Target, a bacterial transcriptional activator domain-containing protein from Mesorhizobium: MDLAQRHDGLAGSLRGAESKLDMTKWPAPVVRMLLGDLTPEATLVAADDPDPAKKTGQACEVNFFTAELNRLQKHDDEALRLYRVALRDCPRTFVEYRAAGAALRALGVSP

Starting antibody Fv: VH: EVQLVESGGGLVQPGGSLRLSCAASGFNIFFRRIHWVRQAPGKGLEWVASISNLIGKISYADSVKGRFTISADTSKNTAYLQMNSLRAEDTAVYYCARFTMFNPGEPSELDFYWGQGTLVTVSS VL: DIQMTQSPSSLSASVGDRVTITCRASQSIYSELAWYQQKPGKAPKLLIYSASSLQSGVPSRFSGSRSGTDFTLTISSLQPEDFATYYCQQLYSLPYTFGQGTKVEIK

Numbering runs sequentially along each chain. Binder residues carry VH or VL, and unprefixed residues belong to the target. Every structure and binding outcome here comes from computation, not measurement.

The site centers on the helical L34 and L35 and the loop that follows, G36 to T39. VH CDR-H2 covers the two leucines, VH R33 forms a salt bridge with D37, and VH F31 lies against L69, L72 and Q73. The light chain reaches a separate loop at M23 and T24. Each design adds mutations to the template, the best design so far, and is compared with it.

In the predictions, VH L54R with VL Y96T appears to compromise binding. VH L54 rests against L34 and L69, a greasy surface that probably accommodates arginine poorly, while VL Y96 only grazes D37. The variant cannot be placed reliably, so its new contacts are unknown.

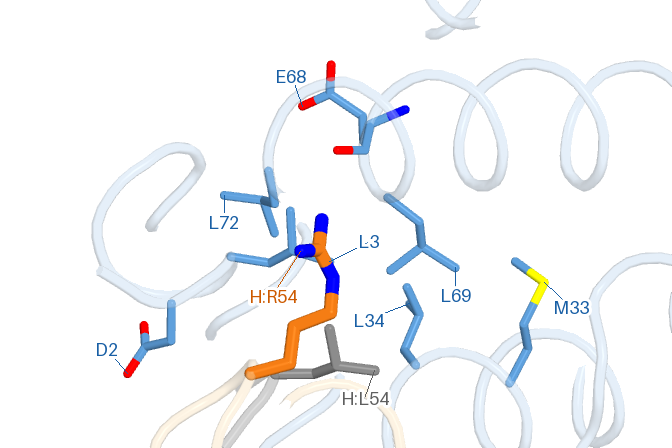
VH L54R overlaid on the template's pose near L3, L34 and L69, with the old side chain gray, the new one orange and target residues blue. Each close-up shows one of several predicted models, with close polar atoms joined by dashes; the text follows the consensus of the predictions, so the two can differ.

Introducing VH F31L, VH S52G, VL L91F and VL Y92D lowers predicted affinity. Glycine removes the VH S52 hydroxyl that bonds to the L35 backbone, leucine offers less surface to L69, L72 and Q73, and aspartate puts a charge beside M23. VL L91 only brushes R32. With no dependable structure, these possible costs cannot be separated.

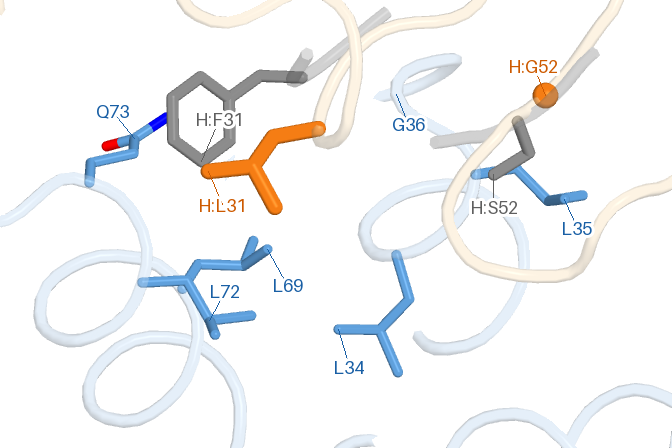
VH F31L and VH S52G near L35, L69, L72 and Q73.

The modelled outcome of VH G56P with VH P107L is a less stable complex. VH G56 skims D2 and R15, and VH P107 has no lasting contact, so contacts explain little. Exchanging glycines and prolines may disturb loop shape.

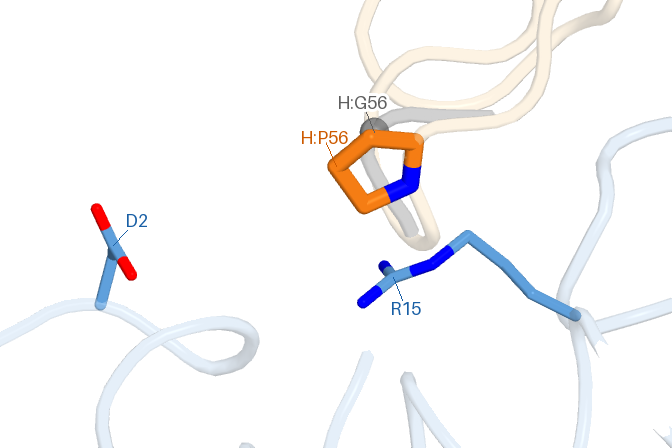
VH G56P near D2 and R15.

VH N53S with VL Y30L appears, by computation, to weaken binding. VH N53 makes no consistent contact, but VL Y30 leans on T24, where leucine may be a poor substitute for a flat ring. The new arrangement is unresolved.

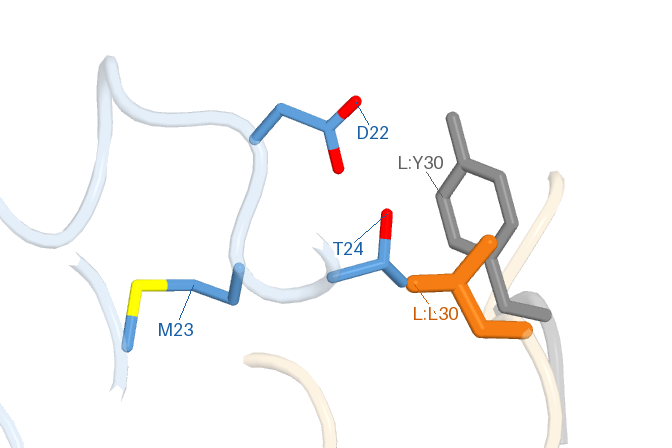
VL Y30L overlaid on the template's pose near M23 and T24.

Introducing VH S52N, VH N53G, VH G56N and VL Y96R reduces expected affinity and leaves the pose uncertain. Of the original residues, only VH S52 engages the target firmly, at L35. Three substitutions in CDR-H2 could reshape that loop, though the arginine near D37 may also contribute.

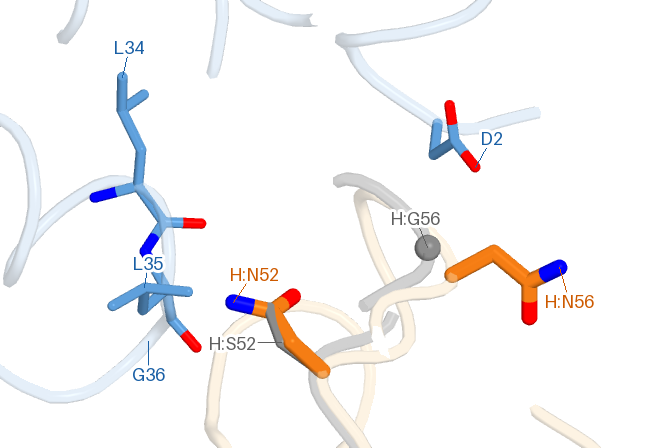
VH S52N and VH G56N overlaid on the template's pose near D2, L34 and L35.

The predicted outcome of VH I55L, VH T100V, VH N103V and VL Y92L is a far more stable complex. VH L55 still covers L34 and L35, although the backbone hydrogen bond to R15 goes. VH V100 lightly borders G36 to T39, VH V103 moves from A46 to E41 and A42, and VL L92 keeps the contact with M23.

Elsewhere, VH M101 and VH E106 gain hydrogen bonds to T39 and VH R32 settles against G36, while VH F30 leaves L72 and VH L54 leaves L69. Better seating of CDR-H3 along the target loop may explain the gain, but no single mutation can take credit. This design becomes the template.

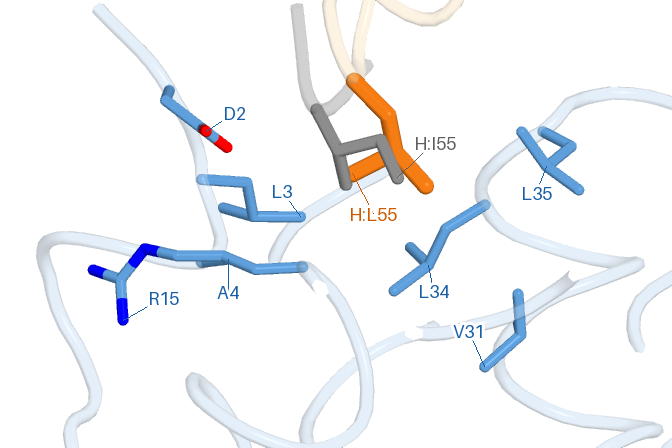
VH I55L near R15, L34 and L35.

According to the model, VH M101N severely compromises binding. The methionine touches L38 while its backbone hydrogen-bonds to the backbones of D37 and T39. Asparagine could in principle keep those bonds, yet no reliable pose emerges. The long nonpolar side chain probably helps hold this stretch in register.

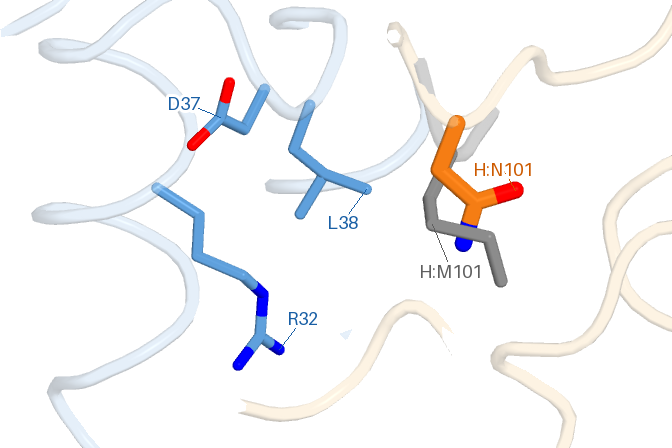
VH M101N near R32, D37 and L38.

Introducing VH S52G, VH K57S, VH V103N and VL E32G sharply lowers predicted affinity. In the template, VH S52 and VH K57 contact L35, VH V103 meets E41 and A42, and VL E32 forms a salt bridge with R32. The variant's pose is unclear, but glycine cannot keep that bridge, and all three areas may suffer.

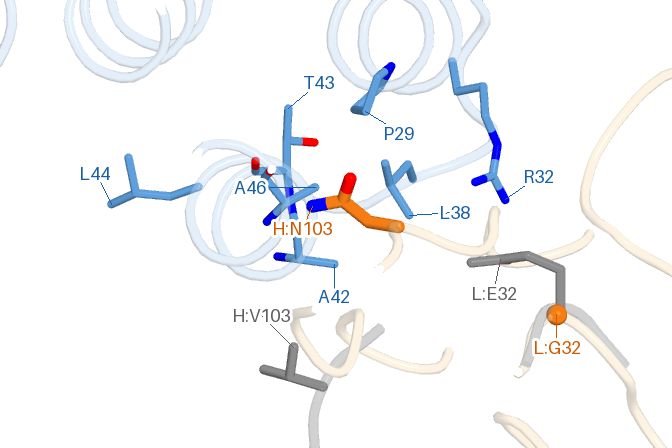
VH V103N and VL E32G overlaid on the template's pose near R32, L38 and A42.

The computed outcome of VH V100K with VL L91I is a much less stable complex, with no trustworthy pose. A long, charged lysine may not fit where valine borders G36 to T39, even with D37 nearby. Isoleucine's branch near the main chain could also disturb the backbone hydrogen bond from VL L91 to R32.

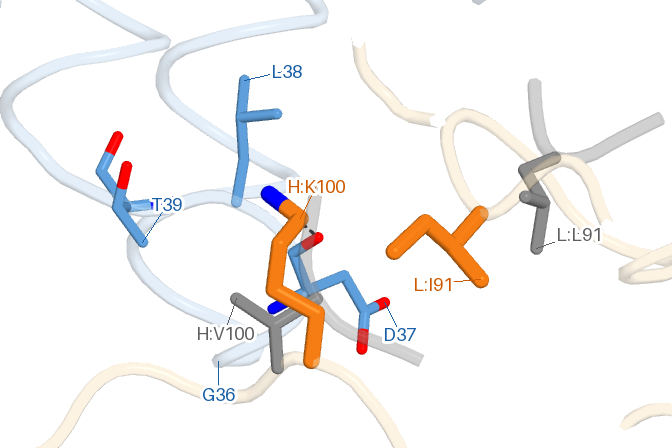
VH V100K and VL L91I, with target residues G36 to T39.

In the model, VL Y30W appears to boost binding. Tryptophan keeps tyrosine's contact with T24 and adds a hydrogen bond to its backbone, while VL E32 fits more closely against R32. This mutation stands alone, so the gain is its own, probably because the indole combines a broad face with an NH donor. It joins the template.

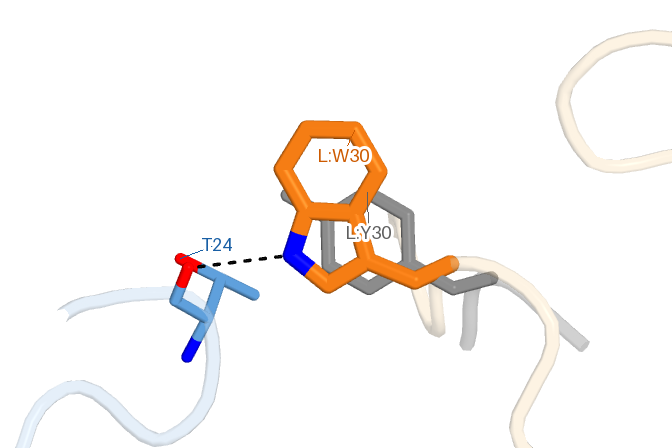
VL Y30W beside T24.

Introducing VH R33W and VL L92I greatly lowers expected affinity. VH R33 now forms salt bridges with both E18 and D37, and its backbone bonds to that of L35. Tryptophan cannot supply the charge, which seems a larger cost than swapping leucine for its isomer beside M23, though no firm pose confirms this.

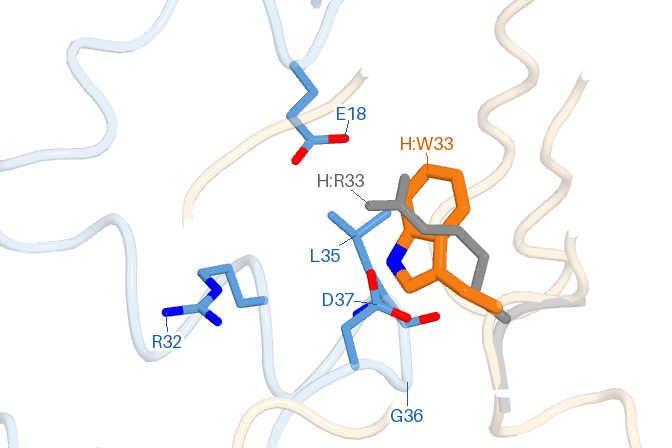
VH R33W overlaid on the template's pose near E18, L35 and D37.

The modelled outcome of VH V100I with VL S93L is a less stable complex. Isoleucine presses against D37, L38 and T39, which valine only skims, and leucine keeps serine's contact with M23. However, VH R32 loses G36 and VH H35 loses a hydrogen bond to D37. Extra bulk may displace neighbors, so closer contact at one position need not help overall.

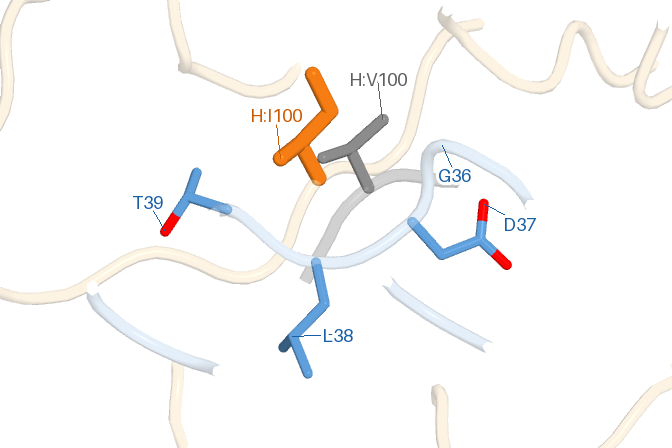
VH V100I beside G36 to T39.

VH R33Y with VL L91M appears, in prediction, to compromise binding heavily. Tyrosine can donate a hydrogen bond but cannot balance the charges of E18 and D37. The pose is undetermined, as is the fate of the VL L91 backbone bond to R32.

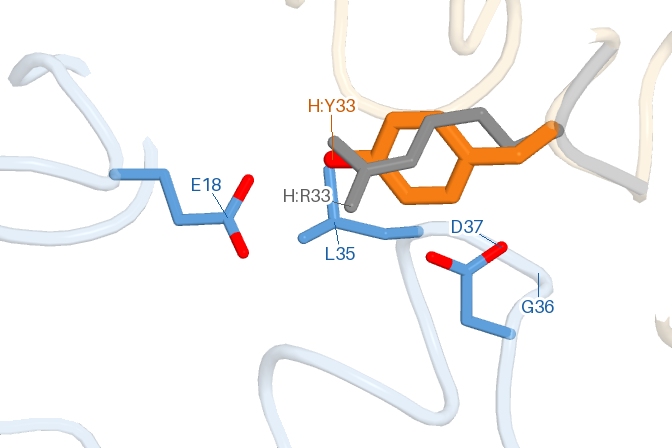
VH R33Y overlaid on the template's pose near E18, L35 and D37.

Introducing VH R33Y with VH F99H lowers computed affinity steeply, again without a settled pose. VH F99 has only slight contact with D37. All three designs that replace VH R33 fare poorly with different partner mutations, which points to the lost salt bridges without isolating them.

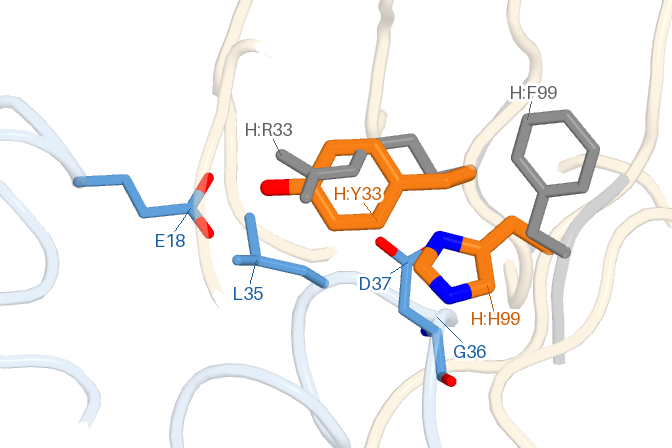
VH R33Y and VH F99H overlaid on the template's pose near E18 and D37.

The predicted outcome of VH L54A, VH L55M, VL S28R and VL L92I is a far less stable complex that cannot be placed with confidence. The two VH leucines cover L34 and L35, and a short alanine beside a flexible methionine may loosen that fit. The VL changes, near T24 and M23, could add to the loss.

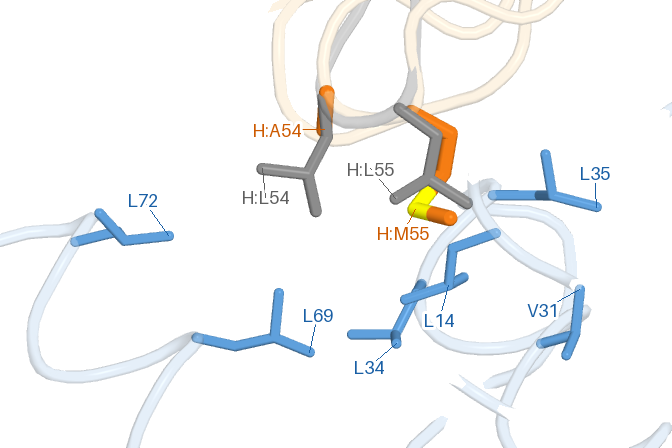
VH L54A and VH L55M overlaid on the template's pose near L34 and L35.

By computation, VH L54S with VH V100I appears to weaken binding drastically. Serine offers L34 little nonpolar surface, and isoleucine may again crowd the target loop, though the pose is uncertain. Arginine, alanine and serine at VH 54 all occur in poorer designs, always with other mutations, suggesting a preference for leucine.

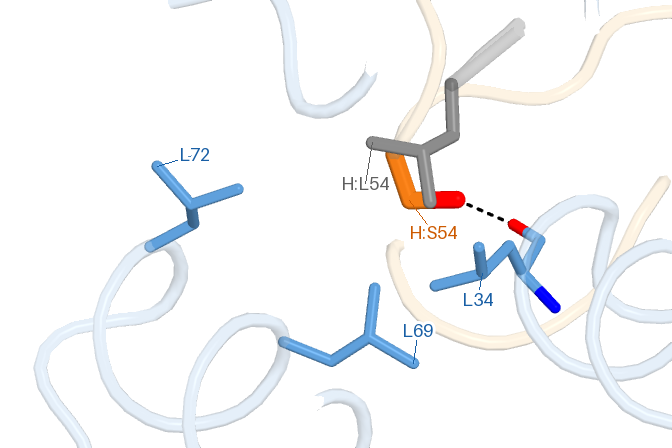
VH L54S near L34, L69 and L72.

Introducing VH R32N and VH F102D raises predicted affinity. Asparagine only brushes L35 and G36, whereas arginine rests on G36. Aspartate lies against T39 and hydrogen-bonds to it, where phenylalanine merely skirts T39 and A42, though it brings a like charge near E41. VH K57 gains hydrogen bonds to the L14 and G16 backbones, while VH S52 loses L35 and VH H35 loses D37. The new bonds plausibly outweigh these costs, but neither mutation is tested alone. Both are kept.

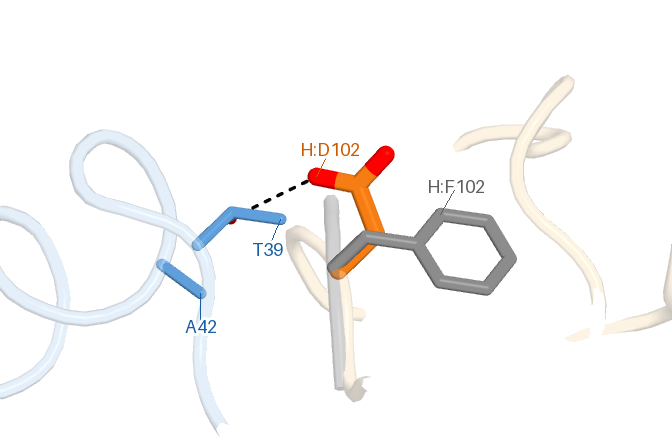
VH F102D near T39 and A42.

This last design is the best overall, with a confidently modelled interface and far better predicted binding than the start. It carries VH R32N, VH I55L, VH T100V, VH F102D, VH N103V, VL Y30W and VL Y92L.

Final sequence: VH: EVQLVESGGGLVQPGGSLRLSCAASGFNIFFNRIHWVRQAPGKGLEWVASISNLLGKISYADSVKGRFTISADTSKNTAYLQMNSLRAEDTAVYYCARFVMDVPGEPSELDFYWGQGTLVTVSS VL: DIQMTQSPSSLSASVGDRVTITCRASQSIWSELAWYQQKPGKAPKLLIYSASSLQSGVPSRFSGSRSGTDFTLTISSLQPEDFATYYCQQLLSLPYTFGQGTKVEIK

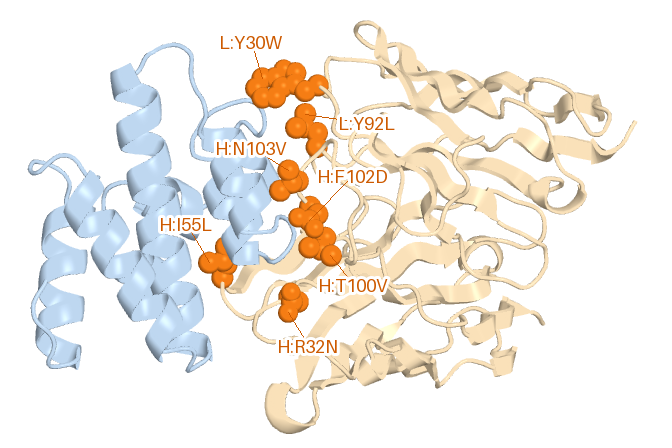
The final complex, target pale blue and binder pale orange, with side chains that differ from the start as orange spheres.

The predictions favor a binder that follows the target's L34 to T39 stretch closely. That means arginine at VH 33 for E18 and D37, leucines at VH 54 and 55 over L34 and L35, and methionine at VH 101, its backbone paired with D37 and T39. The best design also has a compact valine at VH 100, a hydrogen-bond acceptor at VH 102 for T39, and valine at VH 103 against E41, A42 and V45.

Around this core, VH F31 covers L72 and Q73, VH K57 bonds to the L14 and G16 backbones, and VL Y96 bonds to D37. The light chain also offers tryptophan at VL 30 for T24, an acid at VL 32 for R32, and leucine at VL 92 for M23.

The predictions disfavor asparagine at VH 101. With less certainty, because those mutations come in groups, they also disfavor aromatics at VH 33, small or charged residues at VH 54, extra bulk at VH 100, and changes to the CDR-H2 glycine.